# Tuning a nanobody against a RelE/ParE family toxin

The target, a type II toxin-antitoxin system RelE/ParE family toxin from Sphingobacteriaceae: MITYKTVLYLKAQRELSKSYEWYEKQKSGLGEKFINQVKLDFQVIAKNPKHYPNKASKYREFVMKNYPYLIIYEIDEVNNEILIASIFHEKRNPKLK

The starting nanobody: QVQLQESGGGLVQAGGSLRLSCAASGHTSNINAIGWFRQAPGKEREFVGAILWSIPYTSYADSVKDRFTISRDNAKNTVYLEMNNLKPEDTAVYYCAAIARGRRFTIYEEDFAYWGQGTQVTVSS

Predicted starting complex, target first:
């Protein structure tokens, strides 16, 4: 089994930071719980990155466990990387994917 | 512009624990992430783990996952590497390094713009 490394695009980093801050404003510790679930879902993707659907593009979609977010990613087969393009809130704005 | 100084290295027995510190100074607003790398004698330098500067998102090499923990003390501009259950193969010079603001979070050493001088960790059997 090929081991894929996770790389975050700047858009995904900014989205993580905003969502973390939002959850922390709701209750201390909820941001950390969100980040922990993101990390678990990245591990699931990395174990079988071709399993999840794409929509006629290089980007694939993974539905986060227990959160209303999509993880948008692509696979770099040359470098064995999962490139996280966005961590997108489903109800916010789908055109910003 | 950004200076990094590692500390906390030393000699420890196998199975022991050690905490390294990476103190950041200068233009610390220019830091996106802090990573740890290590280089054993005769080996290439390898990624150990990293943490985003602004939030507690971490990534670890498989060889240290579940034994090493990276954390940040915002008040001290310091990142820690907590190393537990140390093994002789963890013996190396440990470097902290920083990814500059505006650059993506990666595990590749060529993407780290600022580097500390390194601290020696020796694990005896």
């Amino acid at each position: 089994m090929i081991t894929y490394k996770t790389v975050l695009y700047l858009k995904a980093q900014r989205e993580l930071s905003k969502s973390y801050e939002w959850y922390e404003k709701q209750k201390s510790g909820l941001g950390e719980k969100f980040i922990n679930q993101v990390k678990l879902d990245f591990q699931v993707i990395a174990k079988n990155p071709k399993h999840y659907p794409n929509k006629a593009s290089k980007y694939r979609e993974f539905v986060m466990k227990n959160y209303p977010y999509l993880i948008i990613y692509e696979i770099d087969e040359v470098n064995n990387e999962i490139l996280i393009a966005s961590i997108f809130h489903e109800k916010r704005n789908p055109k910003l994917k | 512009q950004v200076q990094l100084q590692e500390s906390g290295g030393g000699l420890v027995q196998a199975g022991g624990s050690l905490r390294l510190s990476c103190a950041a100074s200068g233009h610390t607003s220019n830091i996106n992430a802090i990573g740890w790398f290590r280089q054993a004698p005769g080996k290439e330098r390898e990624f150990v783990g990293a943490i985003l500067w602004s939030i507690p998102y971490t990534s670890y090499a498989d060889s240290v996952k579940d034994r090493f923990t990276i954390s940040r003390d915002n008040a001290k501009n310091t990142v820690y590497l907590e190393m537990n259950n140390l093994k002789p193969e963890d013996t190396a010079v440990y470097y902290c390094a920083a990814i500059a603001r505006g650059r993506r979070f990666t595990i590749y050493e060529e993407d780290f713009a600022y580097w500390g001088q390194g601290t020696q960790v020796t694990v005896s059997s």

The site combines target strand residues (K5 to L8, E81, L83) with a helical surface including Q13, L16, S17, Y20, I35, K39 and F42. The nanobody's CDR2 lies mainly against the helices and its CDR3 along the strands. Numbering is sequential along each chain, and every mutation is in the nanobody.

All structures and effects here come from computation, not experiment. Each variant is compared with the current lead, initially the starting nanobody.

## 1. Y57->G

Y57->G is predicted to be strongly unfavorable for binding. The tyrosine packs against target L8, I35, K39 and F42, and without it no reliable complex is modelled. Glycine presumably leaves this largely hydrophobic pocket empty.

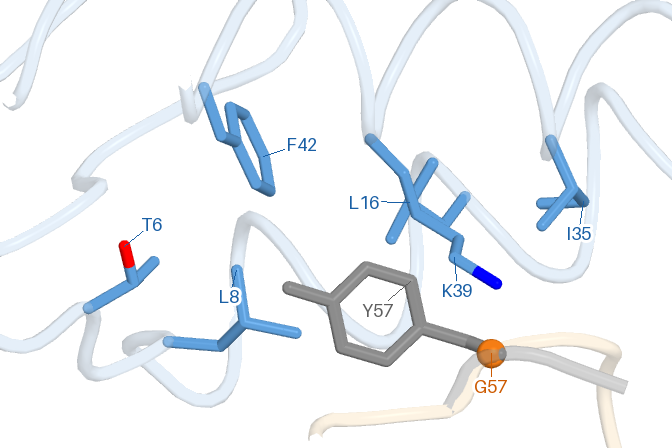
Y57->G is overlaid on the earlier pose near target L8, I35, K39 and F42, with the old side chain gray, the new residue orange and the target blue. Here and below, any dashes link polar atoms that lie close in one sampled model; the description keeps to bonds found in a majority of the models.

## 2. Y108->E

Mutant Y108->E shows diminished predicted binding. The tyrosine packs on target E81 and hydrogen-bonds to it. Glutamate forms a salt bridge with target K5 but puts a negative charge beside E81, and the repulsion and lost contacts probably outweigh the new pair.

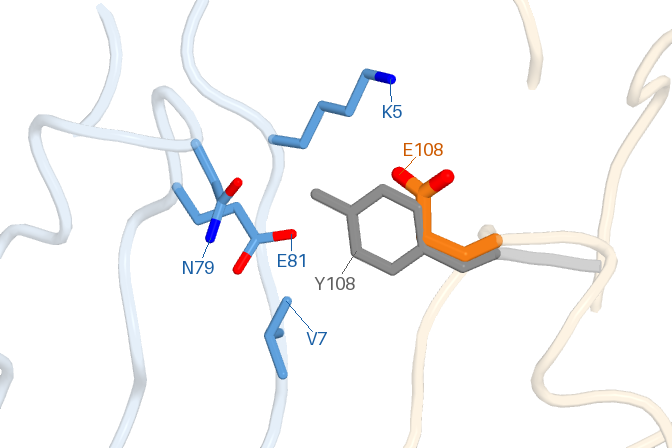
Y108->E is shown with target K5, V7, N79 and E81.

## 3. G102->F

The modelled consequence of G102->F is greatly weakened binding. Glycine only grazes target L10, and the phenylalanine variant has no dependable pose. The ring may not fit, or the loop may need glycine's backbone freedom.

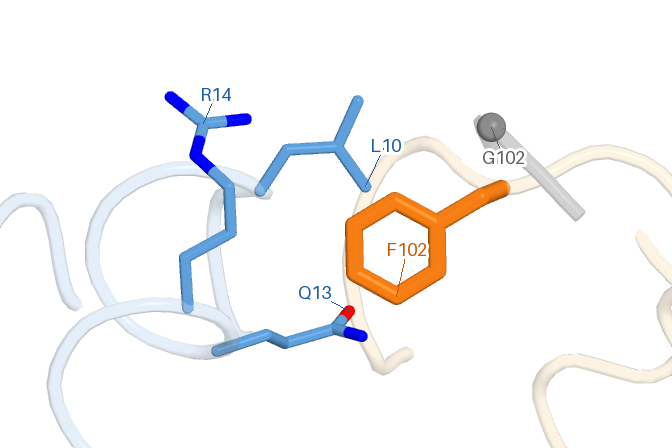
G102->F is overlaid on the earlier pose beside target L10, Q13 and R14.

## 4. L52->S

Following L52->S, predicted binding is sharply reduced, and the complex cannot be placed with confidence. Leucine makes only marginal contact with target L8 and Q13, which hardly explains the loss. It may instead support the shape of the binding loops.

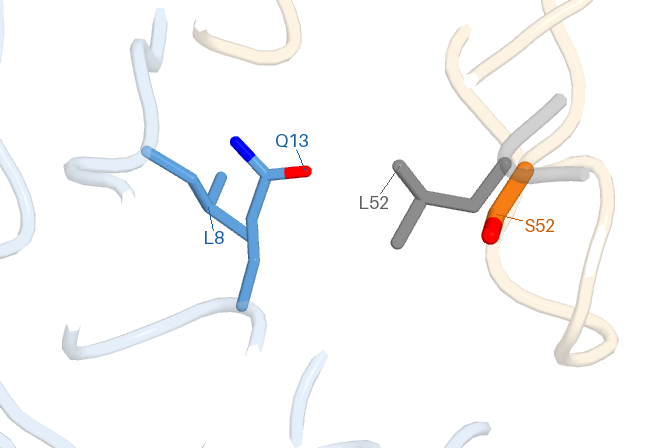
L52->S is shown with target L8 and Q13.

## 5. F105->S

F105->S is computed to be highly unfavorable, leaving no trustworthy pose. F105 packs on target L8, pairs with it backbone to backbone, and makes a backbone hydrogen bond to target Q13. Serine could make those bonds in principle, so the ring probably holds the backbone in position.

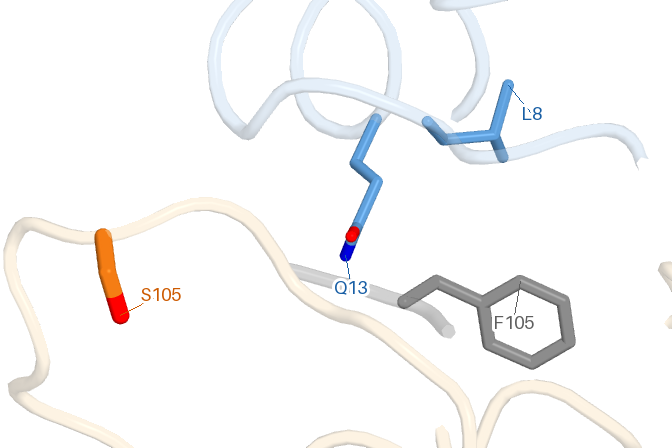
F105->S is overlaid on the earlier pose next to target L8 and Q13.

## 6. R103->E

With mutant R103->E, expected binding is diminished. Both side chains merely brush target L10 and Q13, so the contacts offer no explanation. The charge reversal may be unwelcome in this part of the loop.

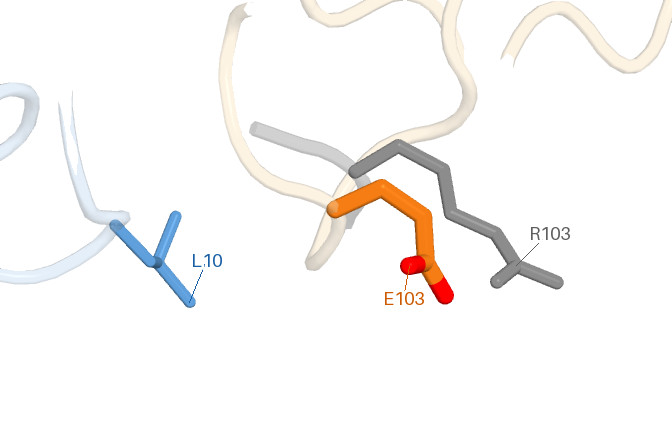
R103->E is shown beside target L10.

## 7. P56->T

The predicted consequence of P56->T is much weaker binding, with no convincing complex. Proline packs on target Y20 and restricts the backbone between nanobody I55 and Y57. Threonine probably loses both the ring-on-ring fit and that rigidity.

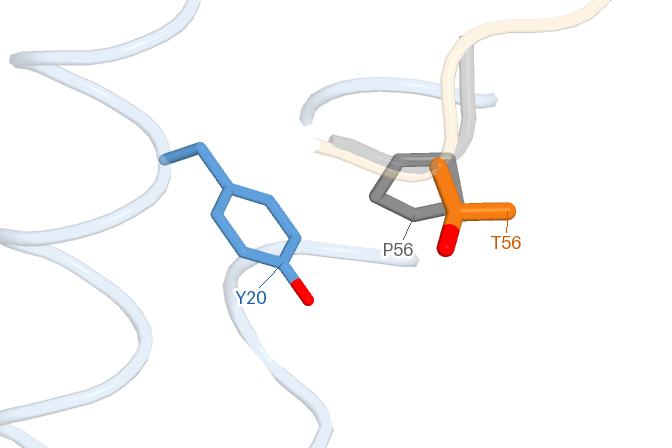
P56->T is shown against target Y20.

## 8. Y57->P

Following Y57->P, modelled binding drops steeply and the pose becomes uncertain. Proline is nonpolar, but likely too short to span target L8, I35, K39 and F42 as tyrosine does. It may also distort CDR2.

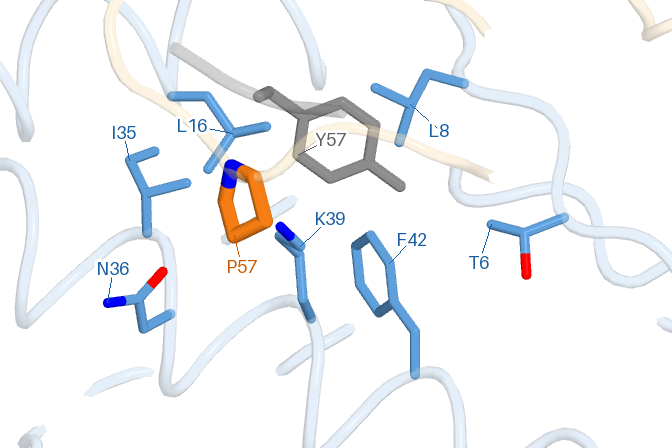
Y57->P is overlaid on the earlier pose among target L8, L16, I35, K39 and F42.

## 9. I107->E

I107->E is predicted to be favorable, and the variant becomes the current lead. Glutamate packs on target K5 as isoleucine does, and nanobody R103 gains a backbone hydrogen bond to target Q13. An acid plausibly suits the neighboring lysine, although this model shows no salt bridge between them.

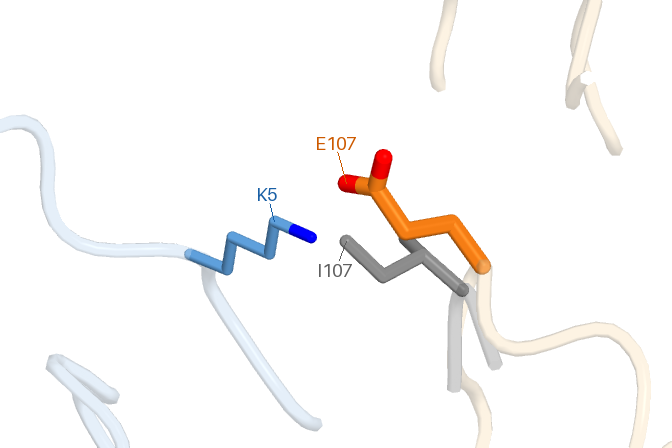
I107->E is shown beside target K5.

## 10. Y57->H

Mutant Y57->H has severely diminished predicted binding and no credible pose. In the current lead, tyrosine contacts target L8, L16, I35, K39 and F42. Histidine is aromatic but smaller and more polar, suggesting that the pocket needs a large, mostly nonpolar ring.

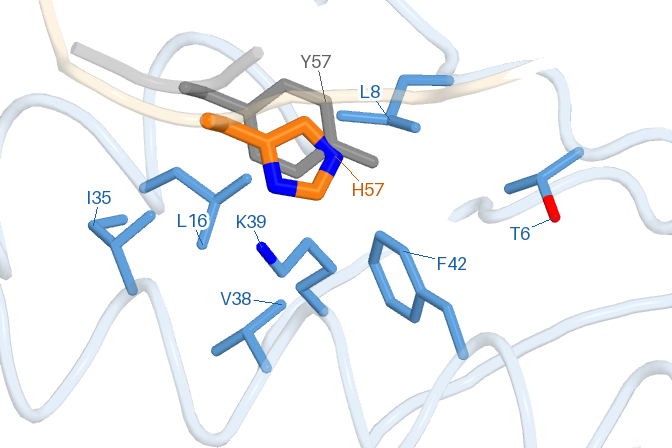
Y57->H is shown among target L8, L16, I35, K39 and F42.

## 11. I55->M

The computed consequence of I55->M is weakened binding. Methionine keeps isoleucine's packing on target L16, S17 and Y20 and also reaches I35. The extra contact does not pay, perhaps because a flexible, unbranched chain is costlier to hold still.

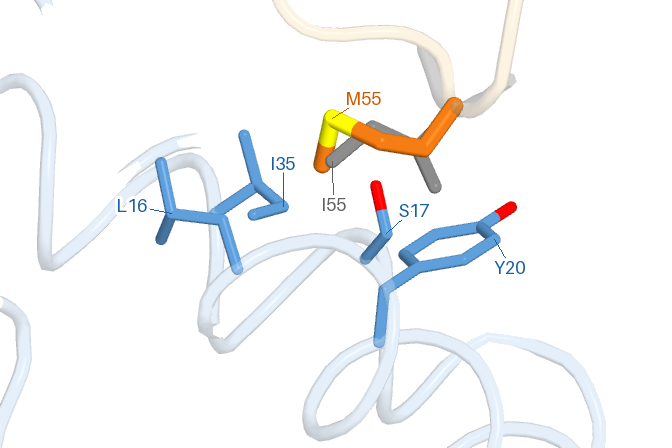
I55->M is shown with target L16, S17, Y20 and I35.

## 12. T106->S

Following T106->S, predicted binding is enhanced, so the current lead now carries I107->E/T106->S. Threonine scarcely reaches target V7, whereas serine packs on it, though nanobody E107 loses its packing on target K5. Removing the methyl group may let the loop settle closer to the strand.

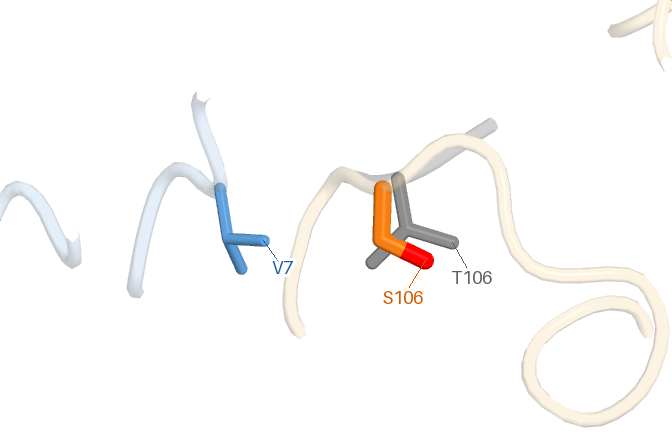
T106->S is shown next to target V7.

## 13. R103->G

R103->G is modelled as favorable and joins the current lead. The hydrogen bond to target Q13 survives because it uses the backbone, and nanobody T58 gains a backbone hydrogen bond to target K39. Since glutamate fares worse here, the benefit probably comes from glycine's small size or flexibility, beyond simply removing a positive charge.

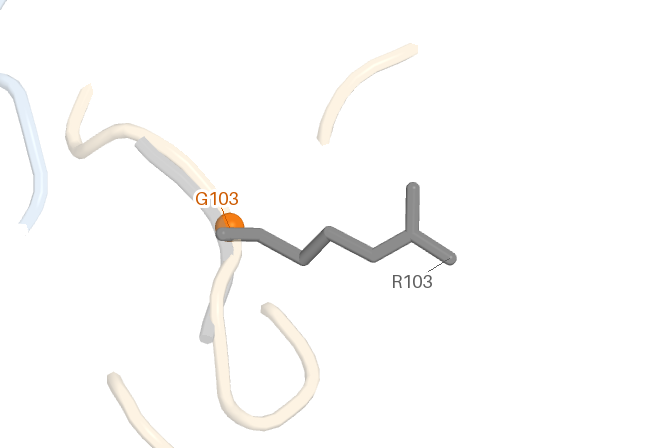
R103->G is shown with no target residue close enough to draw.

## 14. S106->D

For mutant S106->D, computed binding is diminished. Both residues pack on target V7, so no lost contact accounts for it. Aspartate is larger and charged, likely a poorer neighbor for valine than serine is.

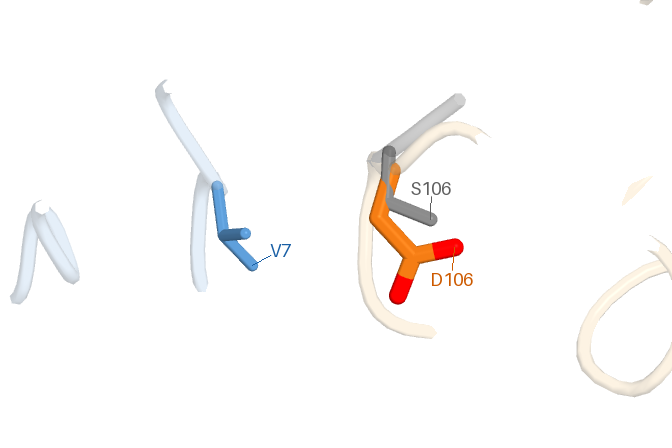
S106->D is shown next to target V7.

## 15. R104->Y

The expected consequence of R104->Y is substantially weakened binding. In the current lead, arginine packs on target V7 and Y9 and forms a salt bridge with target E81. Tyrosine keeps the packing and adds target L10, but loses the charge pair.

Elsewhere, nanobody T58 and G103 lose their backbone hydrogen bonds to target K39 and Q13, and nanobody F105 stops packing on Q13. The arginine seems to help seat the whole interface.

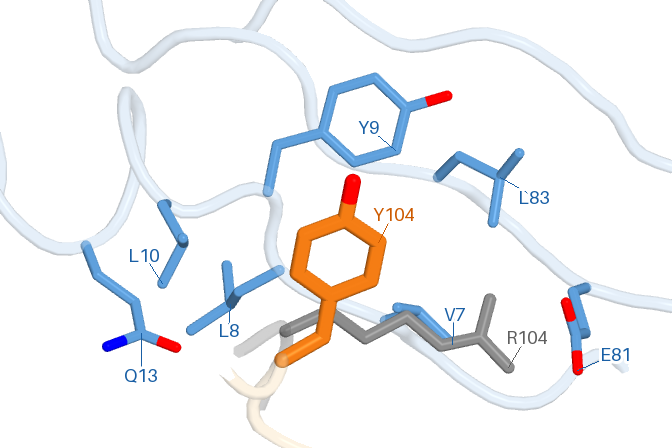
R104->Y is shown with target V7, Y9, L10 and E81.

## 16. R104->E

Following R104->E, predicted binding is heavily reduced. Glutamate packs only on target Y9, giving up V7 and the E81 salt bridge. The same T58 and G103 backbone bonds disappear, as does nanobody Y57's packing on target L16. Both replacements point to a need for a long, positive side chain.

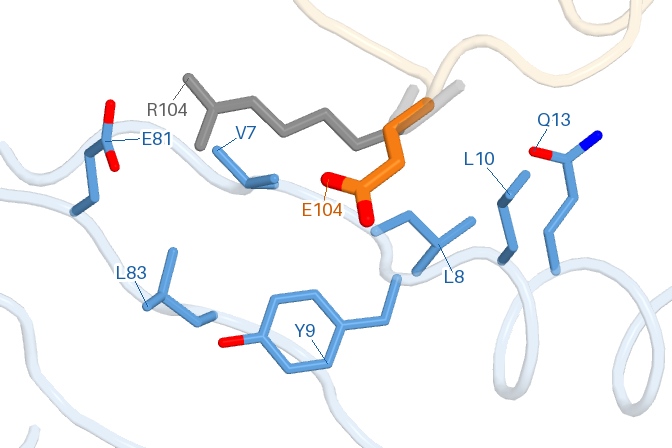
R104->E is shown with target V7, Y9, L10 and E81.

## 17. F105->L

F105->L is predicted to be very unfavorable. In the current lead, phenylalanine packs on target Q13 and pairs with the backbone of target L8. Leucine loses that pairing and only skims Q13.

Nanobody R104 picks up target L10 but loses its salt bridge, and the T58 and G103 backbone bonds go too. Hydrophobicity alone appears insufficient, and the flat ring may be what keeps CDR3 aligned.

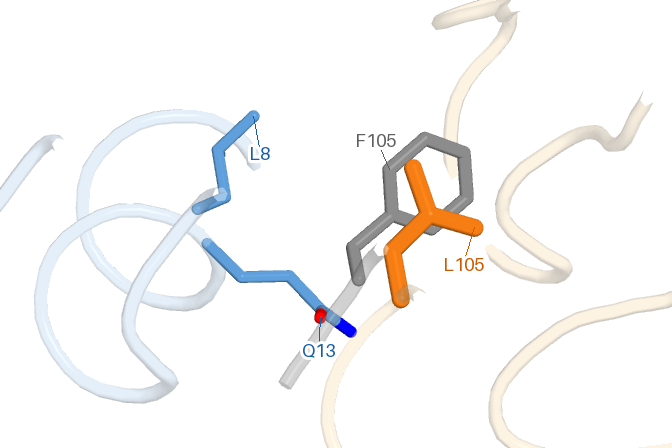
F105->L is shown with target L8 and Q13.

## 18. I55->V

Mutant I55->V has essentially preserved predicted binding, and the current lead stays. Valine retains target L16, S17 and Y20 and adds I35, while nanobody F105 gains packing on target L8. Taken with methionine, this suggests that a compact, beta-branched shape matters more than touching I35.

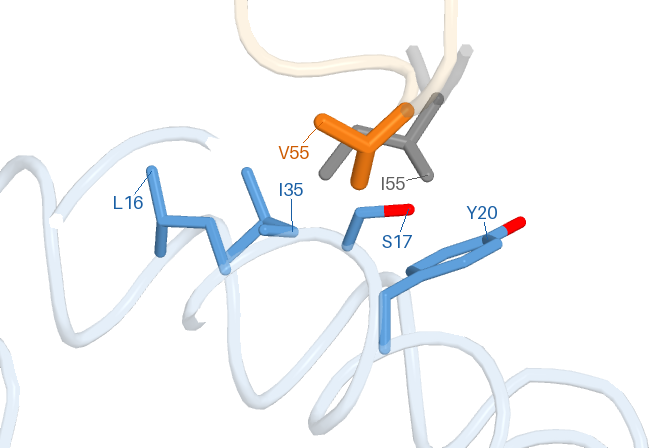
I55->V is shown with target L16, S17, Y20 and I35.

## The final design and what this target wants

The best design carries R103->G/T106->S/I107->E and is predicted to bind far better than the start, with a confidently modelled interface. In this model, E107 both packs on target K5 and forms a salt bridge with it.

Its sequence: QVQLQESGGGLVQAGGSLRLSCAASGHTSNINAIGWFRQAPGKEREFVGAILWSIPYTSYADSVKDRFTISRDNAKNTVYLEMNNLKPEDTAVYYCAAIARGGRFSEYEEDFAYWGQGTQVTVSS

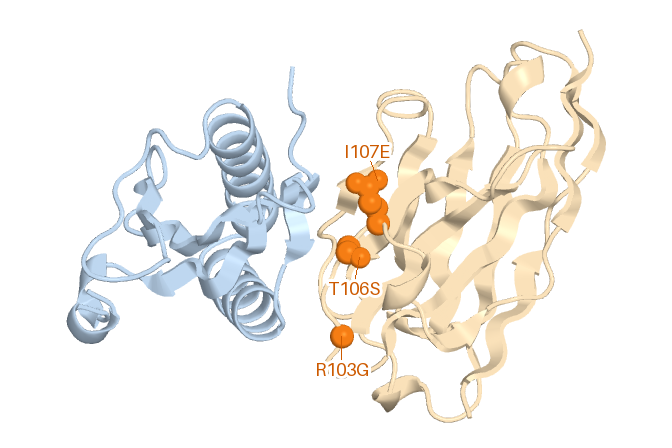
The final complex is shown with the target pale blue, the nanobody pale orange and the changed side chains as orange spheres.

On the helical side, the predictions favor a large aromatic, Y57, in the pocket formed by target L8, L16, I35, K39 and F42. They also favor P56 against target Y20, and isoleucine or valine at nanobody position 55. Nanobody N32, S54 and T58 add hydrogen bonds to target Q13, S17 and K39 respectively, though none is tested by mutation.

Along the strands, they favor F105 pairing with the backbone of target L8, R104 and Y108 engaging target E81, and an acid at position 107 beside target K5. Small residues do best around these anchors, with glycine at 102 and 103 and serine at 106.

The changes to avoid are shrinking Y57 or F105, replacing R104 or P56, adding bulk at 102, and placing acids at 103, 104, 106 or 108. Light contact does not make a residue expendable, as nanobody L52 and G102 show, and an extra contact does not guarantee better predicted binding.